# Reading an Antibody Interface: Notes on a Phosphopantetheine-Binding Protein

The target is a phosphopantetheine-binding protein from Actinomycetes, possibly one domain of a larger protein. The binder is an antibody Fv, a heavy-chain and a light-chain variable domain. Residues are numbered sequentially along each chain.

Target sequence: MNAPPSTSEDRQLTVDALRRAVPGLVPEDLDDLADADPLRERLELDSLDFLAFAETLAATARVRIDETDYPDLATLGSCVAFLHRRRASTP

Starting binder: VH: EVQLVQSGAEVKKPGSSVKVSCKASGYTYKIKGIHWVRQAPGQSLEWIGYISSRFNIIDYNQKFKNRATLTVDNPTNTAYMELSSLRSEDTAFYYCVNVKNKKVYWGQGTLVTVSS VL: DIQLTQSPSTLSASVGDRVTITCRASESLSRRSKNLLTWFQQKPGKAPKLLMYAASTLQSGVPSRFSGSGSGTEFTLTISSLQPDDFATYYCQQYYQFPRSFGQGTKVEVK

This is the structural model for those sequences.
Amino acid sequence: MNAPPSTSEDRQLTVDALRRAVPGLVPEDLDDLADADPLRERLELDSLDFLAFAETLAATARVRIDETDYPDLATLGSCVAFLHRRRASTP
Amino acid sequence: EVQLVQSGAEVKKPGSSVKVSCKASGYTYKIKGIHWVRQAPGQSLEWIGYISSRFNIIDYNQKFKNRATLTVDNPTNTAYMELSSLRSEDTAFYYCVNVKNKKVYWGQGTLVTVSS
Amino acid sequence: DIQLTQSPSTLSASVGDRVTITCRASESLSRRSKNLLTWFQQKPGKAPKLLMYAASTLQSGVPSRFSGSGSGTEFTLTISSLQPDDFATYYCQQYYQFPRSFGQGTKVEVK
């Protein structure tokens, strides 16, 4: 509870949000994601899928995500970096 | 091709635990994720959960969340499902299941019988 | 959670018959015009075998007498001309969300 978040936890939160928000994702496709893979193209997310992902991520990671943040959520690696910044600066 | 080989049948007493193993073999295929499913004799299939070893994420069916434990041992490439506080209604065939390239690979099944 | 209900529970048929099995979902399984439903065949003492996914896409090696149809909440599996190898129990399964769930099964047995 008092320990700062880790990038491993940020990675788990990102993948968990994808699994919960986007119906029908094949588990091995998620397990095979490279950090640089573009999420929308690789997982075939439409605009509604992405919005559901962003909302789910914000709720479970307890961070604010605005539309101006969406470019930072393009890849697994950038999502982890985004969460690291936002969760590390939160008390 | 993925081949999943499970541990042998078990007879258990109520209140005990069982740990079923599932080893991927045939190639240097490394388990990244495994579903576990059970089927009581003469009944339908019931999803127990899924474990992603890469992300250390485990999804349990709520029914089993307090009694099931899913793990993967990377050095031996073996998945495990442990079910505790066994009761007679846990008597079932237990299957590990892997999905790869739109194919579904089932282990051969492990019969767990819970009786006094 | 998504419940799947199959009908009938048991079906008596003869070789050559056309067989139709229905699966009804408690919620829509549709995503971007795909229906996230799988059909399995199971024979006694054996693990289930995948017949088709996406409601209607046949798995490689499955005979063309098997077909799937339906969308949203209602789906059917059809065997156009039943063969001796087709006497088995059939299950639908949704992969729309966790937890995964299965229909209660439809046993196709000799009339």
């Amino acid at each position: 509870m008092n320990a700062p978040p880790s990038t491993s936890e940020d990675r788990q939160l990102t993948v968990d949000a994808l699994r919960r928000a986007v119906p029908g994702l094949v588990p091995e496709d998620l397990d095979d994601l490279a950090d640089a893979d573009p999420l929308r193209e690789r997982l075939e997310l439409d605009s509604l899928d992405f919005l559901a992902f962003a909302e789910t991520l914000a709720a479970t990671a307890r961070v604010r995500i605005d539309e101006t943040d969406y470019p930072d959520l393009a890849t697994l690696g950038s999502c982890v970096a985004f969460l690291h910044r936002r969760r590390a600066s939160t008390p | 091709e993925v081949q999943l080989v499970q541990s042998g049948a078990e007879v258990k007493k109520p209140g005990s635990s069982v740990k079923v193993s599932c080893k991927a073999s045939g190639y240097t295929y490394k388990i990244k994720g495994i579903h576990w499913v059970r089927q009581a004799p003469g009944q339908s299939l019931e999803w127990i959960g899924y474990i992603s070893s890469r992300f250390n994420i485990i999804d349990y069916n709520q029914k089993f969340k307090n009694r099931a434990t899913l793990t993967v041992d990377n050095p031996t490439n073996t998945a495990y499902m442990e079910l505790s506080s066994l009761r007679s209604e846990d008597t079932a065939f237990y299957y590990c299941v892997n999905v790869k390239n739109k194919k579904v690979y089932w282990g051969q099944g492990t019969l767990v019988t819970v009786s006094s | 959670d998504i419940q799947l209900t199959q009908s009938p529970s048991t079906l008596s048929a003869s070789v050559g018959d056309r067989v139709t099995i229905t699966c009804r979902a408690s919620e829509s399984l549709s995503r971007r015009s795909k229906n996230l439903l799988t059909w399995f065949q199971q024979k006694p003492g054996k693990a289930p075998k995948l017949l088709m996914y996406a409601a209607s896409t046949l798995q490689s090696g499955v005979p063309s007498r098997f077909s799937g149809s339906g969308s949203g909440t209602e789906f059917t599996l059809t065997i156009s001309s039943l063969q001796p190898d087709d006497f088995a129990t059939y299950y639908c399964q949704q992969y729309y969300q966790f937890p995964r769930s299965f229909g209660q099964g439809t046993k196709v047995e000799v009339k």

All structures and all outcomes here come from computation; nothing has been measured.

The site combines helices and loops. One helical stretch offers P27, E28, L30, D31 and D32, next to the loop residues V22 to V26 and L33 to D35. A second helix presents R11, Q12, V15, D16 and R19, with L76 nearby. D46, L48 and D49 form another, largely acidic edge.

In the starting model, heavy-chain K32 pairs with target D32, and Y50 rests on P27 while hydrogen-bonding to D31. Heavy-chain F55 sits among R11, V15, D31 and L76. Heavy-chain R54 hydrogen-bonds to the backbone of D31 and L33, despite lying close to the like-charged R11. On the light chain, R31 pairs with D49, and Y96 covers P23.

Each variant below alters the best design so far and is compared with it. Try to guess each result from the change alone.

## 1. Heavy-chain G33R/S52T and light-chain R31F

This variant combines heavy-chain G33R/S52T with light-chain R31F, and it comes out far behind in the prediction. The starting design stays in place. Before the changes, G33 only skims target D31, S52 hydrogen-bonds to D31, and light-chain R31 pairs with D49 and touches P23. The variant has no reliable modelled pose, so its new contacts cannot be read. One plausible factor is that phenylalanine cannot replace arginine's charge opposite D49, but the three changes are not separated.

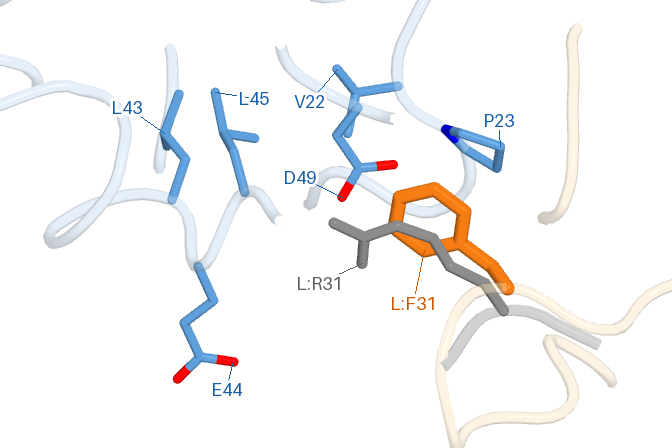
Light-chain R31F near target P23, E44 and D49, with the variant laid onto the earlier pose; the old side chain is gray, the new one orange and the target's residues blue. Here and below, any dashes link polar atoms that lie close in one sampled model; the description keeps to bonds found in a majority of the models.

## 2. Heavy-chain R54T and light-chain L36M

Heavy-chain R54T joined to light-chain L36M is far inferior by the score, and it is dropped. R54 hydrogen-bonds to the backbone of target D31 and L33 and lies against D31, whereas L36 merely grazes G24. No trustworthy pose emerges for the pair. Threonine is short and uncharged, so it probably cannot cover what arginine does here, though L36M may also contribute.

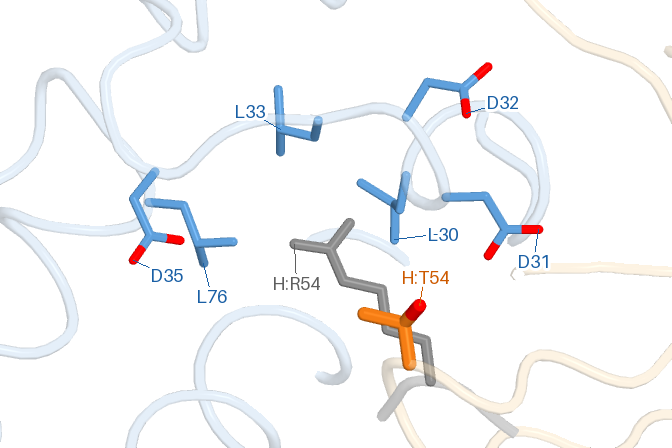
Heavy-chain R54T beside target D31, L33 and D35.

## 3. Heavy-chain K30T/I57M

With heavy-chain K30T/I57M, the prediction improves clearly, and this variant becomes the best design so far. Position 30 has no steady target contact before or after. Position 57 touches Q12, V15, D16 and R19 with either side chain, as might be expected when one hydrophobic residue replaces another of similar size. The one recorded gain is elsewhere: light-chain Y95 now packs against V26. The contacts therefore explain little of the improvement, and the two changes share the credit.

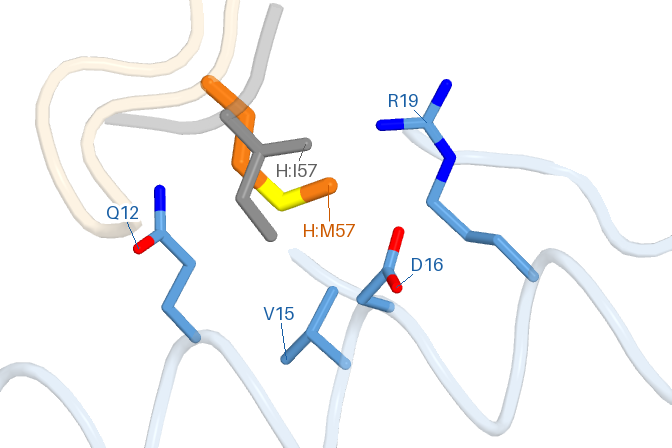
Heavy-chain I57M against target Q12, V15, D16 and R19.

## 4. Light-chain Y95G

Light-chain Y95G alone is expected to reduce affinity, so the previous design is kept. Y95 packs on target V26; glycine only brushes V26 and G24. Nearby, light-chain R31 trades a hydrogen bond to the backbone of P23 for one to G24, and heavy-chain R54 gains one to the backbone of L30. Those gains do not rescue the score. The likely reason is simple: glycine has no side chain with which to cover V26.

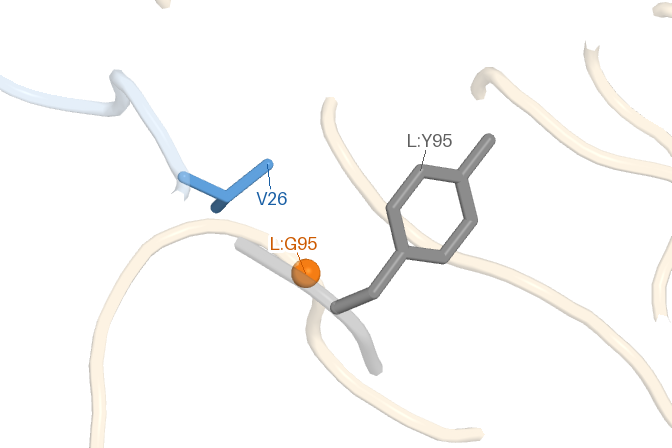
Light-chain Y95G facing target V26.

## 5. Heavy-chain T28G/S53T/V99N

Heavy-chain T28G/S53T/V99N comes out ahead in the prediction, and all three changes are carried forward. Positions 28 and 53 make no steady contact in either version. V99 packs on target E28; N99 keeps that packing and adds hydrogen bonds to E28 from both its backbone and its side chain. A polar side chain plausibly suits the acidic E28 better than valine does, yet no variant tests V99N alone. Light-chain L36 also settles on P23, while Y95 shifts from V26 to G24.

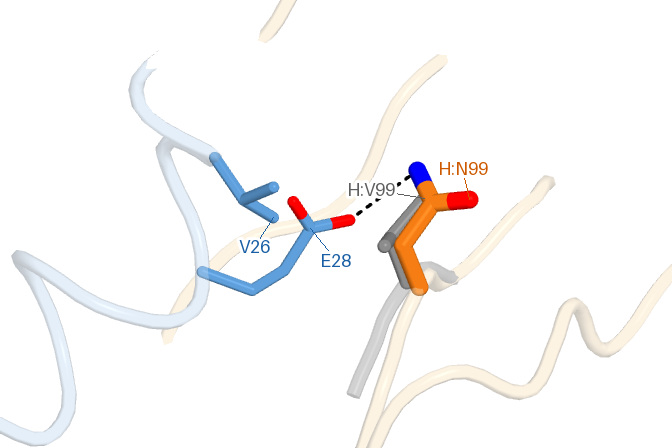
Heavy-chain V99N near target V26 and E28, with the old binder laid onto the new pose.

## 6. Heavy-chain R54Q and light-chain Y95D

Pairing heavy-chain R54Q with light-chain Y95D is expected to reduce affinity greatly, and the variant is discarded. In the best design so far, R54 also forms a salt bridge with target D35, besides its contacts with D31 and L33. Light-chain Y95 packs on G24. The variant yields no dependable pose. Glutamine is polar but neutral, so it cannot keep the charge pairing with D35; how much Y95D adds to the loss is unknown.

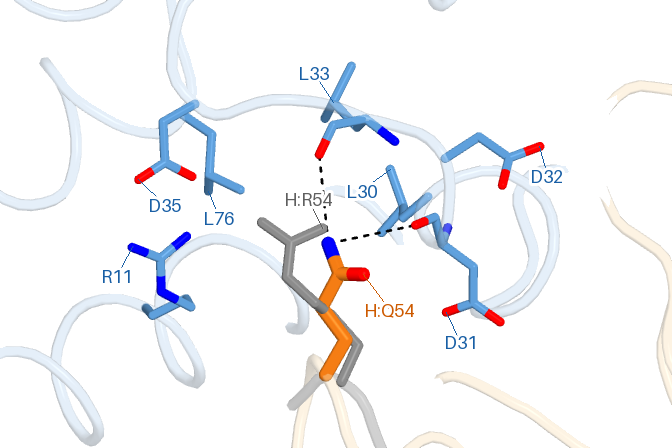
Heavy-chain R54Q amid target R11, D31, L33 and D35.

## 7. Heavy-chain G33A and light-chain L36R/R100P

Heavy-chain G33A with light-chain L36R/R100P falls far behind by the score, leaving the best design so far unchanged. The new R36 looks attractive on paper: it pairs with target D29 and hydrogen-bonds to the backbone of G24. It also gives up L36's packing on P23. A33 stays at the margin, and P100 loses a faint touch on L25 and P27. Meanwhile, heavy-chain K32 loses its salt bridge with D32, and Y50 no longer packs on E28. These losses may outweigh the new pairing, but the contacts cannot assign blame among the three changes.

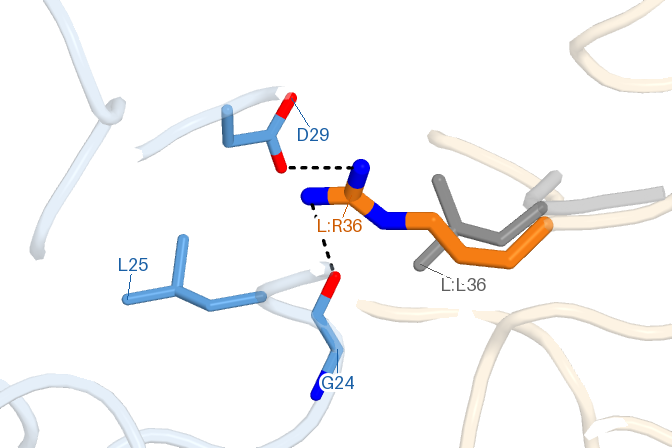
Light-chain L36R near target G24, L25 and D29, with the old binder laid onto the new pose.

## 8. Heavy-chain R54F/N98D

By the score, heavy-chain R54F/N98D is far inferior, and neither change is kept. R54 holds the same contacts with target D31, L33 and D35 as before, while N98 sits at the fringe of E28. Again the model settles on no believable pose. Phenylalanine is large but has no charge to offer D35, which may matter; N98D could also contribute, since it brings a negative charge near the acidic E28.

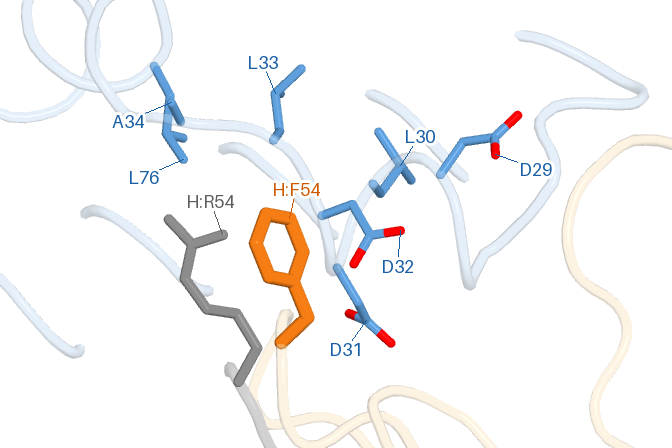
Heavy-chain R54F near target D31, L33 and L76, with the variant laid onto the earlier pose.

## 9. Light-chain R31Y

Light-chain R31Y, a single change, is superior by the score and becomes the best design so far. R31 packs on target P23 and forms a salt bridge with D49. Y31 packs on V22, P23 and D49, and it replaces the salt bridge with a hydrogen bond to D49. An aromatic ring that can also hydrogen-bond seems well matched to this mix of hydrophobic and acidic surface. The gain comes despite small losses elsewhere: heavy-chain M57 leaves D16, and light-chain R32 no longer packs on D46.

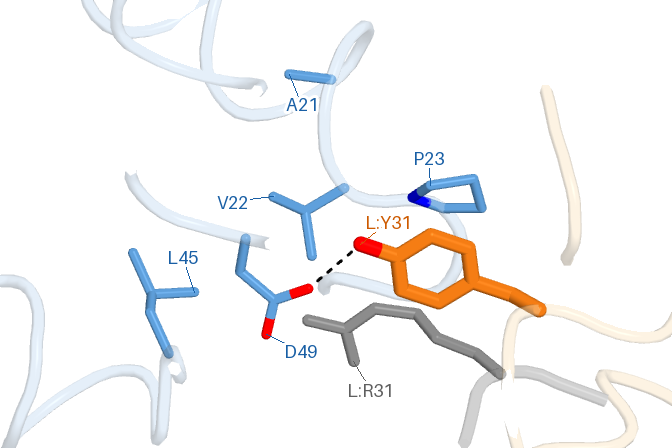
Light-chain R31Y with target V22, P23 and D49.

## 10. Heavy-chain H35K

Heavy-chain H35K comes out behind in the prediction, so H35 remains. H35 hydrogen-bonds to target E28, and K35 forms a salt bridge with it instead. On charge alone, that looks like an upgrade. However, heavy-chain Y50 loses its hydrogen bond to the backbone of E28, while heavy-chain R54 and light-chain R100 gain backbone hydrogen bonds to D31 and L25. The contacts do not settle why the balance is unfavorable.

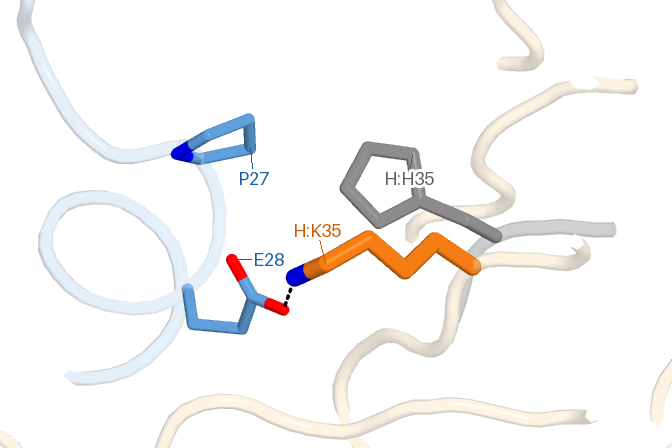
Heavy-chain H35K beside target P27 and E28.

## 11. Heavy-chain Y50V

A lone change, heavy-chain Y50V, is expected to reduce affinity greatly and goes no further. Y50 packs on target P27 and E28, and hydrogen-bonds to D31 and to the backbone of E28. The variant has no secure pose. Valine is smaller and cannot hydrogen-bond through its side chain, so it probably loses both parts of tyrosine's role.

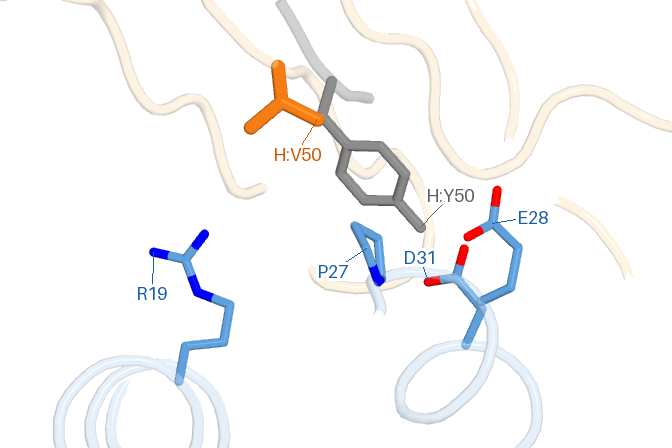
Heavy-chain Y50V around target P27, E28 and D31.

## 12. Heavy-chain F55Y

Heavy-chain F55Y is inferior by the score, and F55 stays. Both rings pack on target R11, V15, L30, D31 and L76, and both residues make a backbone hydrogen bond to Q12. Y55 even adds a hydrogen bond to the backbone of L30. Nearby, R54 stops packing on D31. One possible reading is that the added polar group does not suit a pocket lined partly by V15, L30 and L76.

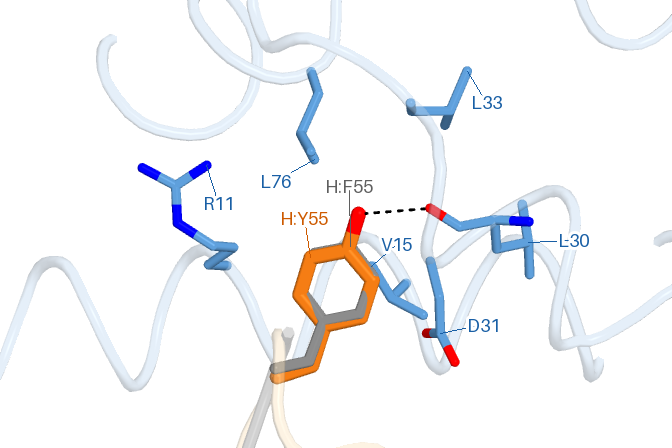
Heavy-chain F55Y amid target R11, V15, L30, D31 and L76.

## 13. Heavy-chain Y50S/F55Y

Heavy-chain Y50S/F55Y trails far behind in the prediction and is rejected. Y50 contributes packing on target P27 and E28 plus its hydrogen bonds; F55 fills the space by V15, L30 and L76. No firm pose remains to compare. Serine keeps a hydroxyl but loses the aromatic ring, which suggests that polarity alone is not enough at position 50. F55Y may add its own cost.

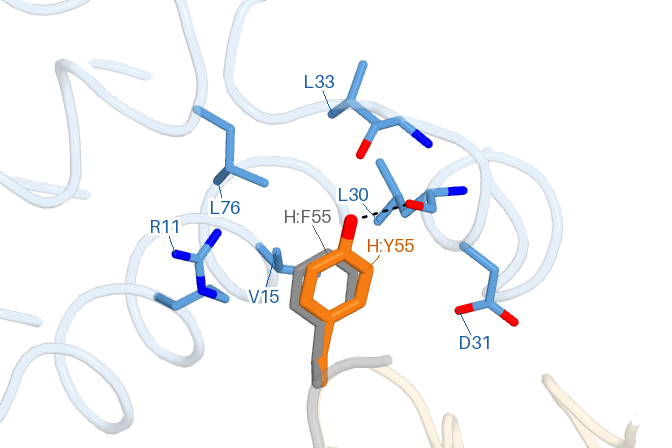
Heavy-chain F55Y, from the Y50S/F55Y variant, near target R11, V15, L30 and L76.

## 14. Heavy-chain G33Y/N101T and light-chain R32H

Heavy-chain G33Y/N101T with light-chain R32H is expected to reduce affinity greatly, and the best design so far stands. Y33 gains real contacts, packing on target E28 and D31 and hydrogen-bonding to D32. T101 barely reaches D29. On the light chain, R32 gives up salt bridges with D46 and D49; H32 hydrogen-bonds to D49 and to the backbone of E44 instead. Losing arginine's firm positive charge beside these acids may hurt, but the changes arrive together.

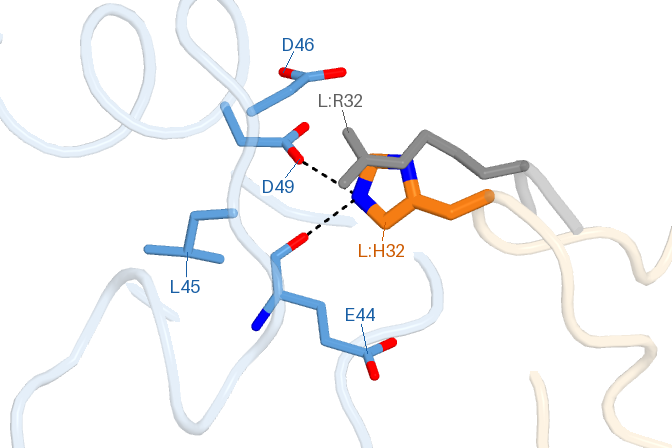
Light-chain R32H near target E44, D46 and D49, with the old binder laid onto the new pose.

## 15. Heavy-chain Y50F and light-chain Y96H

Heavy-chain Y50F plus light-chain Y96H comes out behind in the prediction and is not adopted. F50 still packs on target P27 and E28, but both of tyrosine's hydrogen bonds, to D31 and to the backbone of E28, are gone. Light-chain H96 only grazes P23, where Y96 packs. The lost hydroxyl is a likely part of the cost, though Y96H prevents a clean verdict.

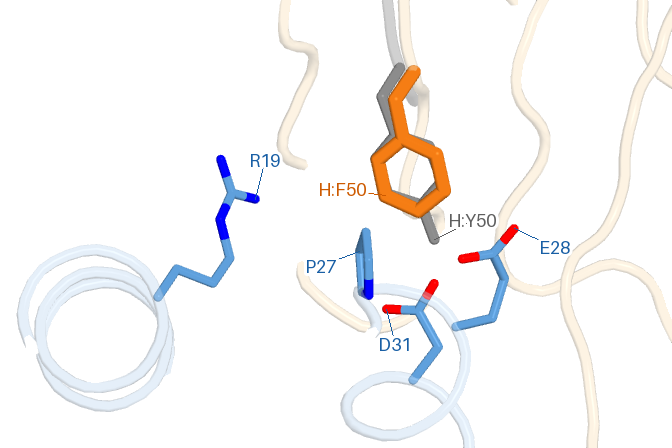
Heavy-chain Y50F against target P27, E28 and D31.

## 16. Heavy-chain F55L

On its own, heavy-chain F55L is far inferior by the score, and phenylalanine is retained. L55 still packs on target V15, L30 and D31, but loses R11 and L76 along with its backbone hydrogen bond to Q12. Heavy-chain N56 loses its backbone hydrogen bond to Q12 too, and M57 moves from Q12 to P27. Leucine is hydrophobic but smaller and not aromatic, so it probably fills the pocket less well.

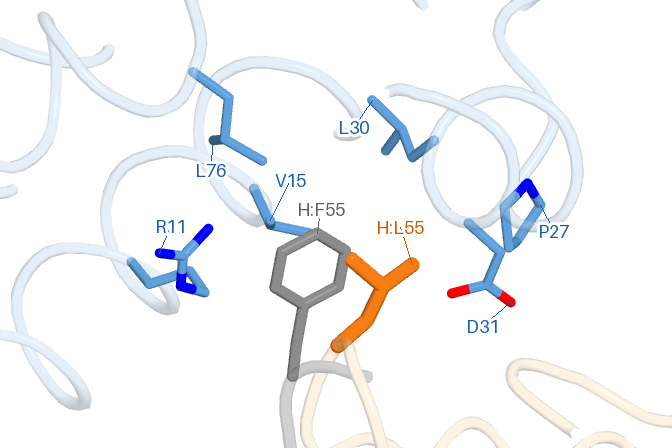
Heavy-chain F55L with target R11, V15, L30 and L76.

## 17. Heavy-chain R54K/N99V and light-chain Y31R

Heavy-chain R54K/N99V with light-chain Y31R lands far behind in the prediction and is set aside. K54 keeps the positive charge and the backbone hydrogen bonds to target D31 and L33, but loses the salt bridge with D35. V99 packs on E28 without N99's backbone hydrogen bond. R31 recovers the salt bridge with D49 but gives up V22. Heavy-chain K100 also loses its salt bridge with D32. Several weakened contacts may add up here; no single change can be blamed.

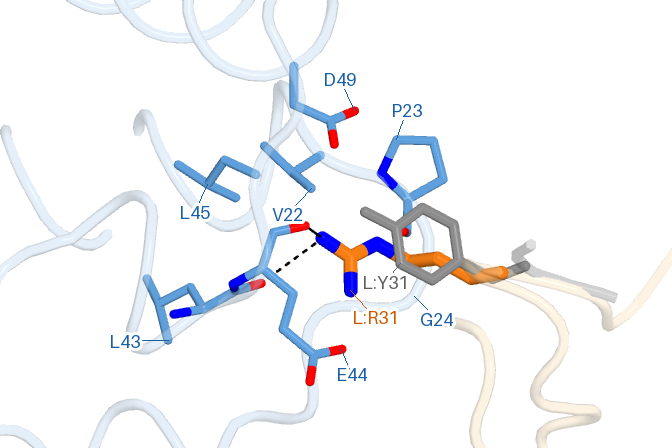
Light-chain Y31R near target V22, P23, E44 and D49, with the old binder laid onto the new pose.

## The best design overall

The best design is the one reached with light-chain R31Y. It carries heavy-chain T28G/K30T/S53T/I57M/V99N and light-chain R31Y, and it is far superior to the starting design by the score.

Final binder: VH: EVQLVQSGAEVKKPGSSVKVSCKASGYGYTIKGIHWVRQAPGQSLEWIGYISTRFNMIDYNQKFKNRATLTVDNPTNTAYMELSSLRSEDTAFYYCVNNKNKKVYWGQGTLVTVSS VL: DIQLTQSPSTLSASVGDRVTITCRASESLSYRSKNLLTWFQQKPGKAPKLLMYAASTLQSGVPSRFSGSGSGTEFTLTISSLQPDDFATYYCQQYYQFPRSFGQGTKVEVK

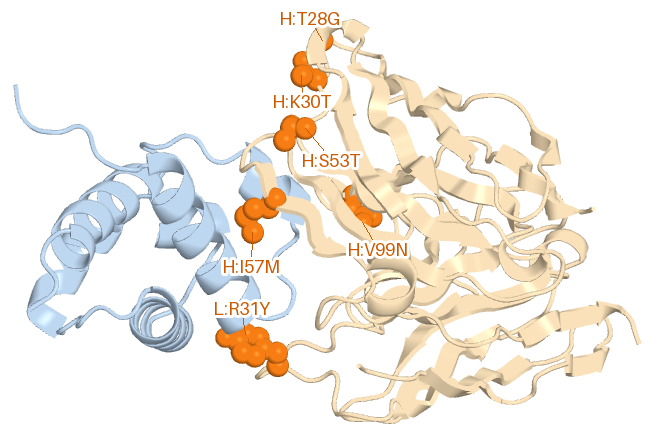
The whole final complex, with the target pale blue, the binder pale orange and the side chains that differ from the start shown as orange spheres.

## What this target wants from a binder

The predictions favor an aromatic core on the heavy chain. Position 50 wants tyrosine, which combines a ring over target P27 and E28 with hydrogen bonds; valine alone fails badly, and serine and phenylalanine fare poorly in combinations. Position 55 wants phenylalanine by V15, L30 and L76: tyrosine is worse, and leucine much worse.

Around that core, the target's acids favor well-placed positive or polar groups. Arginine at heavy-chain 54 is the safest choice beside D31 and D35, since threonine, glutamine, phenylalanine and lysine all appear in much weaker variants, though never alone. Heavy-chain K32 and K100 pair with D32 in the final model, and light-chain R32 pairs with D46 and D49. Asparagine at heavy-chain 99 suits E28, with its credit shared.

On the light chain, tyrosine at 31 is favored over arginine for V22, P23 and D49, and tyrosine at 95 over glycine.

Avoid adding charge merely because an acid is near: heavy-chain H35K gains a salt bridge yet scores worse. Be wary, too, of replacing heavy-chain G33, since arginine, alanine and tyrosine there all occur in much weaker variants, again only alongside other changes.